Biochemist: The target is a DUF4160 domain-containing protein from Cyanobacteriota: MVKVAAFSVAGLTLSFRSRDHPPPHFHVHKLGWWEIRVFIDATVAENKLSYAYKFPKSLPRNFRGLTSDEERLLLIRVLEYREILLAEWMQKVCPSEDVQ

The starting binder is this nanobody: QVQLVESGGGLVQAGGSLRLSCAASGRTDSLIAMGWFRQAQGKEREFVATILTFDGKTYYTNSVKGRFTISRDDATNTVYLQMNSLKPEDTAIYYCAAADEFYSNGYDLEGNYDYWGQGTQVTVSS

Predicted starting complex, target first:
Amino acid sequence: MVKVAAFSVAGLTLSFRSRDHPPPHFHVHKLGWWEIRVFIDATVAENKLSYAYKFPKSLPRNFRGLTSDEERLLLIRVLEYREILLAEWMQKVCPSEDVQ
Amino acid sequence: QVQLVESGGGLVQAGGSLRLSCAASGRTDSLIAMGWFRQAQGKEREFVATILTFDGKTYYTNSVKGRFTISRDDATNTVYLQMNSLKPEDTAIYYCAAADEFYSNGYDLEGNYDYWGQGTQVTVSS
């Protein structure tokens, strides 16, 4: 796991996995409660946050996903830093062995 | 291993209402999304609606917005599709679908759903 350098968001952990599958994306963790993958190119193309939820094997009973404010903030940051994020992906992430 | 069983299909006059149910059983703790697709005779299967299991957020295809409502009962792992103001073009086989992952810009792609029911026929007469 490698920290995203382009920007930070209070209360969230942003990272690249050193081995991961395309398309270019980063992971956002909220203090062990949830993880999403944010897809950089799709977010820019849609002008709307493109992401996938990933959960532990069991969901906490009071779990809540991204708030509207978090979704909007992440969108704005991805649009602002898209080129830097893509460069970090290319530098920090190796393709998974099962990519093909 | 998740099994989905639909019910509630039938014949209804245009302007009428119908409620579909989909009961999920098996290893349902990993399901993130449950929803509905439909296939009219001679057409590709198309997205109707989906609901996220953990926060109840909903997504609809444009042609059903304001007429259809998806809901979920957490206690029974059952998803409902309330269909109001039905039109002849709503005639189709309705399939329940469920997924272990949710994609915010791919919720309408059938390839992103892992489990499928056998379908229930809805026929809307004029």

Where do they meet?

Structural biologist: Along a target strand spanning S50 to Y53, and the loops nearby. Numbering runs sequentially along each chain, without an antibody scheme. In the binder's CDR3, F102 and S104 form backbone hydrogen bonds with target Y53 and Y51, while I32 in CDR1 and F54 in CDR2 rest against target Y53 and F55. Every structure and binding outcome here comes from computation, not measurement.

Biochemist: True or false: I32H/D100E makes the nanobody a weaker binder.

Structural biologist: True, it is predicted to be weaker. Binder I32 offers a hydrophobic surface to target Y53 and F55, whereas D100 has no lasting contact. The mutant cannot be placed reliably, so its contacts are unknown. The starting sequence stays as the working design, the one each new mutant is made from.

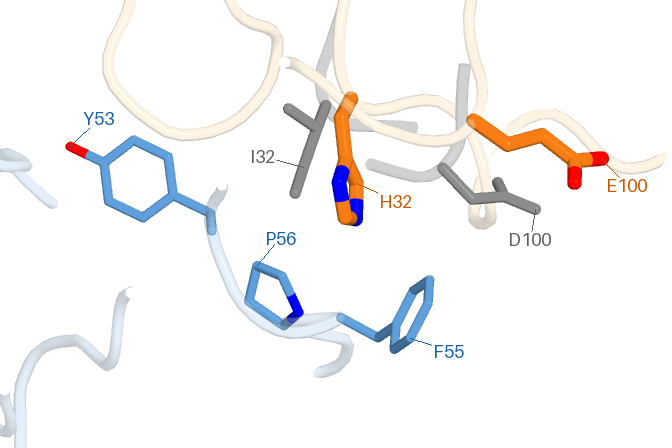
I32H/D100E near target Y53, F55 and P56, with old side chains gray, new ones orange and target residues blue. Dashes in these pictures mark polar contacts in a single prediction; only those that persist from model to model count as bonds in the text.

Biochemist: Does Y59L/Y103M damage the interface?

Structural biologist: Yes, predicted binding suffers. Binder Y103 hydrogen-bonds to target R37 and lies against F39 and A52, while binder Y59 has no regular partner. Methionine lacks both ring and hydroxyl, but with two replacements and an uncertain pose, the cause stays open.

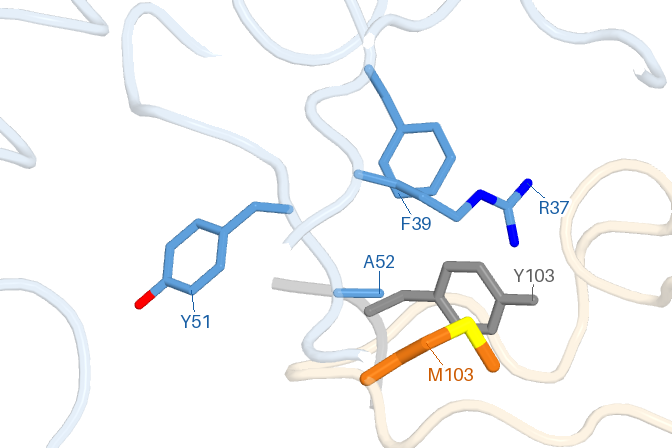
Y103M beside target R37, F39, Y51 and A52.

Biochemist: Does I32H alone lose or gain affinity?

Structural biologist: It loses predicted affinity, and no dependable pose emerges. In this background, a polar imidazole seems to serve less well than isoleucine beside the rings of target Y53 and F55.

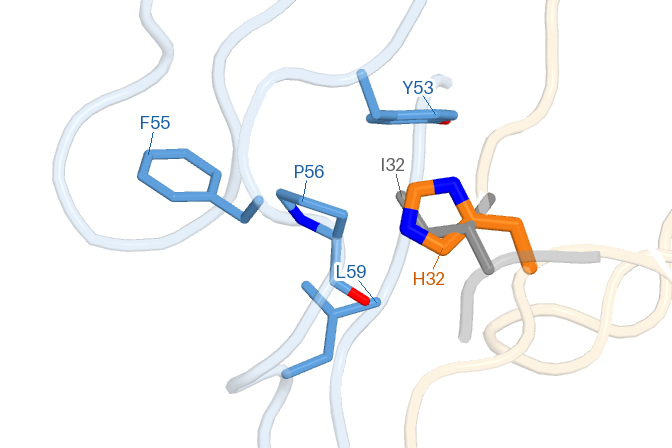
I32H with target Y53, F55, P56 and L59.

Biochemist: Does F54L/Y103Q improve recognition of the target?

Structural biologist: No, modelled recognition worsens. Binder F54 nestles among target Y53, F55, F63, R64 and G65, and leucine may fill that aromatic patch less fully. Y103Q also removes the ring lying against target F39 and A52. The mutant's placement is unresolved, and either replacement could be responsible.

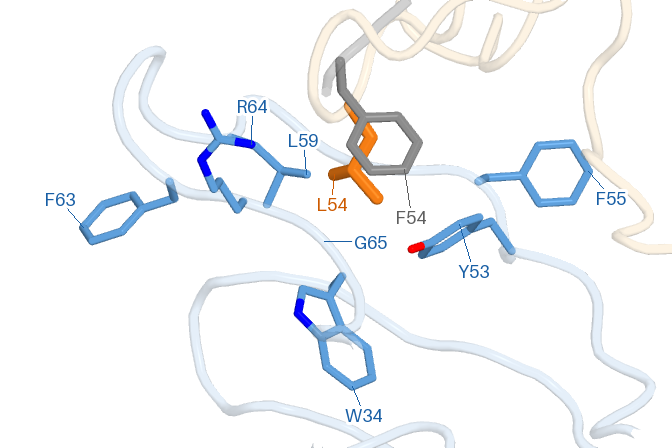
F54L among target Y53, F55, F63, R64 and G65.

Biochemist: Would I32T/L52M count as affinity maturation?

Structural biologist: No, it erodes computed affinity. Threonine keeps isoleucine's branching but is smaller and more polar, plausibly a poorer match for target Y53 and F55. Binder L52 has no persistent target contact, though without a trustworthy pose I cannot exclude an indirect effect there.

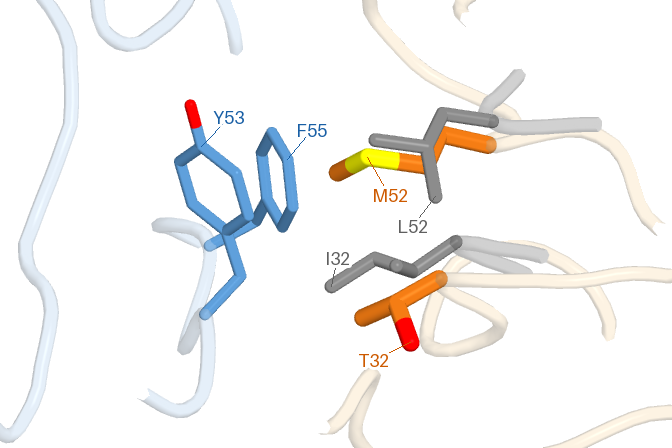
I32T/L52M near target Y53 and F55.

Biochemist: True or false: F54W/N105R weakens binding.

Structural biologist: True, according to the prediction. Tryptophan may be too bulky for the patch around target Y53, F55 and F63. Arginine, meanwhile, puts a long charged chain where binder N105 hydrogen-bonds to target S50. No clear pose is available to separate these possibilities.

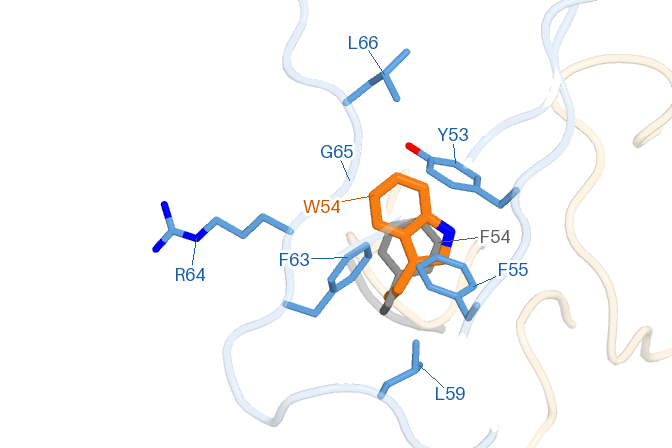
F54W laid onto the earlier design's pose, with target Y53, F55, L59 and F63.

Biochemist: Can you tell me whether A99G harms the interface?

Structural biologist: It is expected to benefit binding, and this mutant becomes the working design. Neither alanine nor glycine at this CDR3 position touches the target consistently, so contacts do not explain the gain. Glycine allows more backbone conformations, which might help the loop settle.

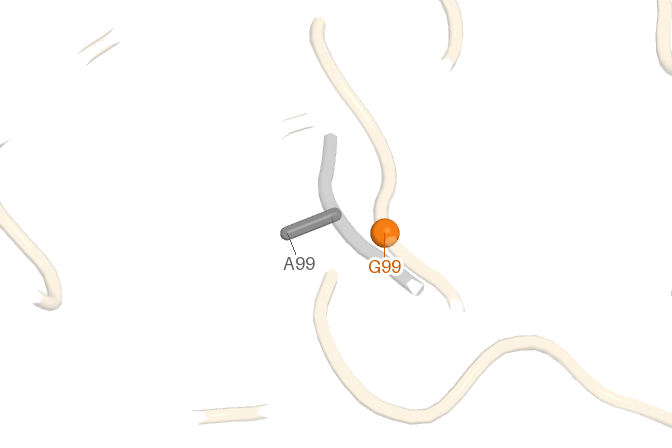
A99G in the binder, with no target residue close enough to draw.

Biochemist: With G99 in place, does I32H/D100E lose or gain affinity?

Structural biologist: It gains predicted affinity, and both replacements are kept. Binder H32 leans on target F55 but gives up isoleucine's contact with Y53. E100 grazes that same F55, and binder F102 now presses against it too. Binder E101 and Y103 lose their polar links to target R37, and binder D29 leaves target S58. This pair fares worse with A99, so its effect evidently depends on the glycine.

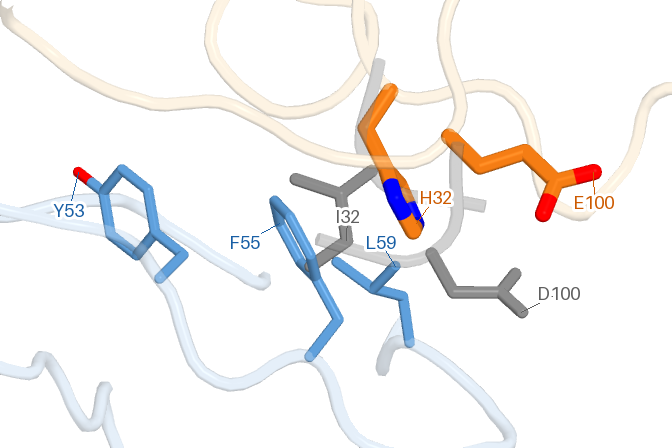
I32H/D100E beside target Y53, F55 and L59.

Biochemist: Does F54L/K57V confer better recognition?

Structural biologist: No, predicted recognition worsens sharply, leaving no reliable pose. In the working design, F54 touches target Y53, F55, L59 and F63, while binder K57 has no stable partner. That makes the lost ring the likelier cause, though the pair does not isolate it.

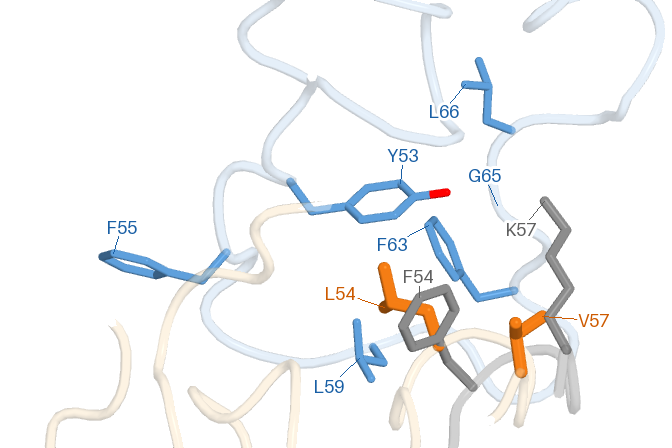
F54L/K57V with target Y53, F55, L59 and F63.

Biochemist: Is Y103S an affinity-maturing replacement?

Structural biologist: Yes, computed affinity improves, and S103 joins the working design. By this stage the tyrosine rests only on target A52, a contact serine preserves, so the ring appears dispensable. Binder N105 also loses its hydrogen bond and packing with target E46, so the contacts offer no obvious reason for the gain.

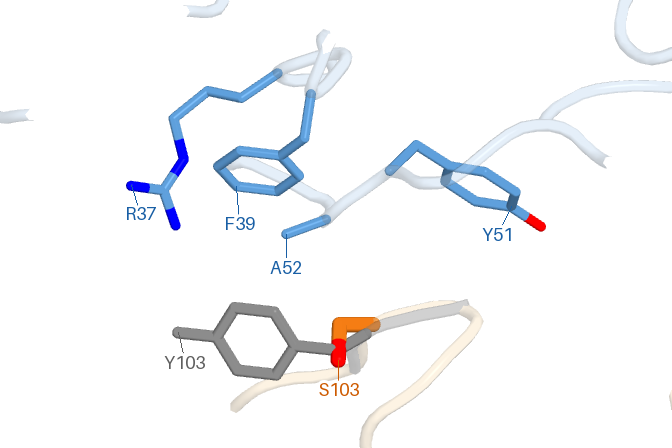
Y103S near target R37, F39, Y51 and A52.

Biochemist: True or false: the reversion H32I gives a weaker binder.

Structural biologist: True, it is predicted to be far weaker. Binder H32 now reaches target F55 and L59, whereas isoleucine reaches only F55. Binder F102 also trades its contact with target F55 for one with Y51. Histidine stays, and I infer that it suits the altered CDR3, since the starting design has the opposite preference.

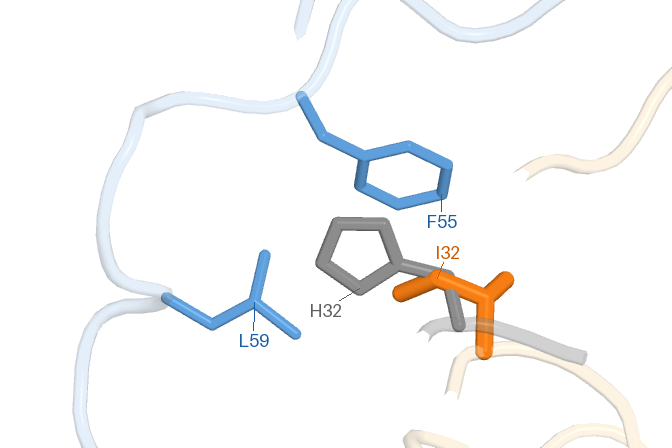
H32I beside target F55 and L59.

Biochemist: Does S104P damage the interface?

Structural biologist: Yes, modelled binding suffers badly. Binder S104 hydrogen-bonds to the backbone of target L49 and Y51, including a main-chain pairing with Y51, which it also lies against. Proline has neither a hydroxyl nor an amide hydrogen, and it constrains the backbone. It probably breaks this network, although the mutant's position is uncertain.

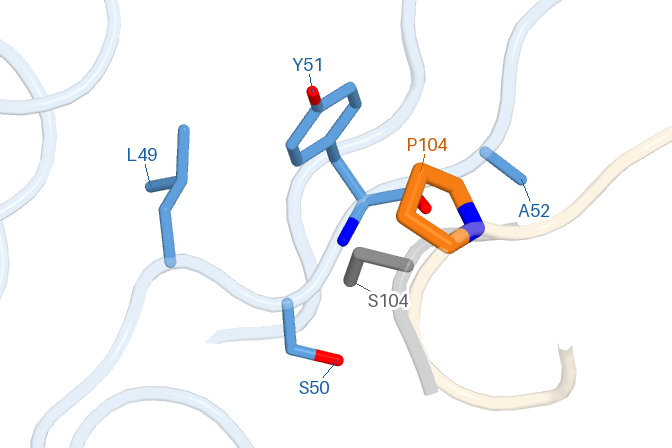
S104P alongside target L49, S50, Y51 and A52.

Biochemist: Does F54E lose or gain affinity relative to the working design?

Structural biologist: It loses a great deal of predicted affinity and has no convincing pose. Binder F54 sits against target Y53, F55, F63 and G65. Glutamate removes the ring and brings a charge to a largely nonpolar patch, where shedding water is probably costly. Here the loss belongs to position 54 alone.

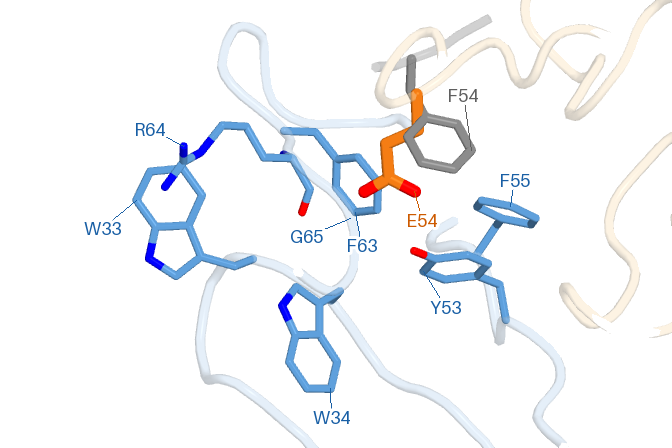
F54E laid onto the earlier design's pose, with target Y53, F55, F63 and G65.

Biochemist: Does D55S/E101M improve recognition?

Structural biologist: No, computed recognition is much worse, and the binder shifts on the target. Binder D55 brushes target G65, while serine finds no steady partner. Position 101 only skims target F55, as either glutamate or methionine. Such faint contacts hardly explain the loss, which may reflect the changed pose.

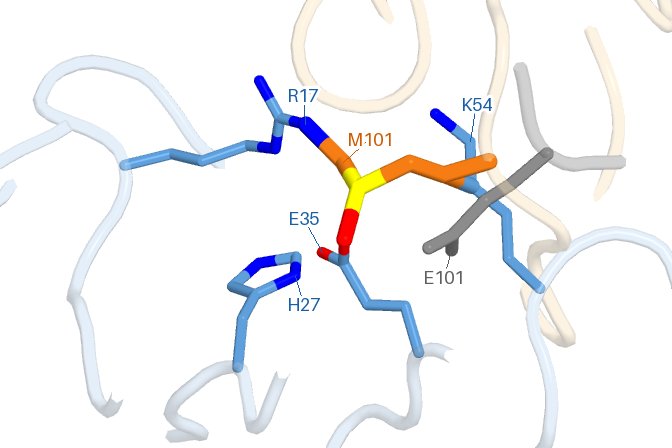
E101M with the old binder laid onto the new pose, near target R17, H27, E35 and K54.

Biochemist: Would F54L/E101H mature affinity?

Structural biologist: No, expected affinity falls steeply, and the mutant cannot be positioned with confidence. Binder E101 has only a glancing contact with target F55, whereas binder F54 occupies the aromatic patch. Every mutant containing F54L fares worse, which casts suspicion on leucine, though it always comes with another replacement.

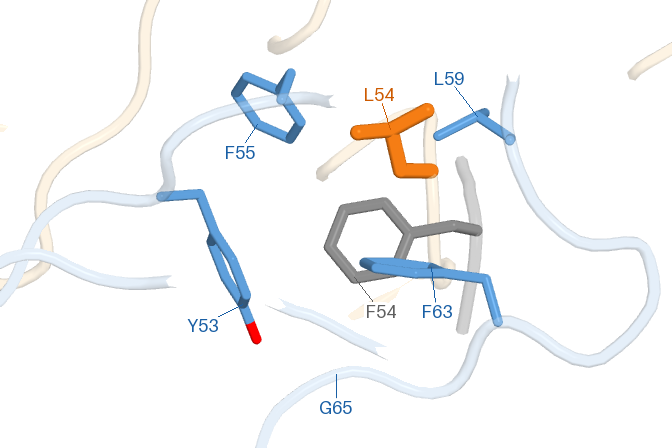
F54L among target Y53, F55, L59, F63 and G65.

Biochemist: True or false: D55N/N105F makes the binder weaker.

Structural biologist: False, it is predicted to be stronger, and both replacements are carried forward. Where binder D55 only brushes target G65, N55 rests on R64 and hydrogen-bonds to its backbone, perhaps helped by an amide that can donate as well as accept. Where binder N105 scarcely reaches target E46 and S50, F105 lies against F39, Y51 and A52, a natural surface for a hydrophobic ring. Binder F54 also regains contact with target R64. Either replacement, or both, could supply the gain.

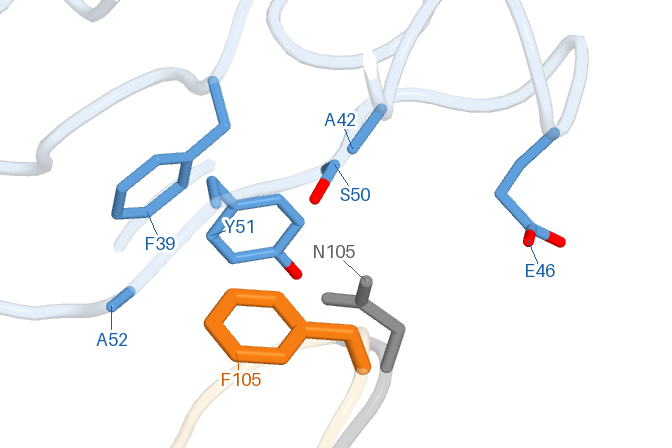
N105F beside target F39, E46, S50, Y51 and A52.

Biochemist: Which design is best overall?

Structural biologist: The one carrying I32H/D55N/A99G/D100E/Y103S/N105F. Its interface is confidently modelled, and its predicted binding is far better than the starting design's. Its sequence is: QVQLVESGGGLVQAGGSLRLSCAASGRTDSLHAMGWFRQAQGKEREFVATILTFNGKTYYTNSVKGRFTISRDDATNTVYLQMNSLKPEDTAIYYCAAGEEFSSFGYDLEGNYDYWGQGTQVTVSS

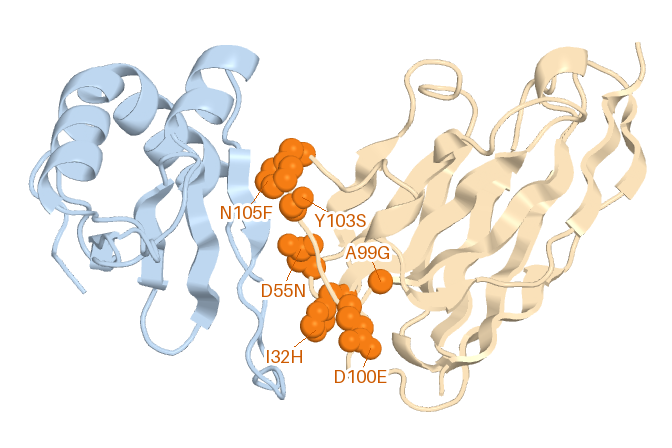
The whole final complex, with the target pale blue, the binder pale orange and side chains that differ from the start as orange spheres.

Biochemist: What does this target want from a binder?

Structural biologist: The predictions favor a CDR3 that pairs with the target strand. Binder F102 bonds to the backbone of target Y53 and packs among Y51, Y53 and F55, while binder S104 bonds to the backbone of target L49 and Y51. A small serine suffices at 103, over target A52, and glycine is preferred to alanine at 99.

They also favor phenylalanine at binder 54, in the patch around target Y53, F55, L59 and F63, and histidine at 32 against target F55 and L59 once G99 and E100 are present. Binder N55 and F105 are favored as a pair, offering an amide to target R64 and a ring to target F39, Y51 and A52. Binder K57 adds a modelled salt bridge to target E71.

They argue against proline at 104, glutamate at 54 and the D55S/E101M pair, and less directly against leucine or tryptophan at 54. They also suggest revisiting a rejected replacement after a nearby loop changes, because the preference at binder 32 reverses with its surroundings.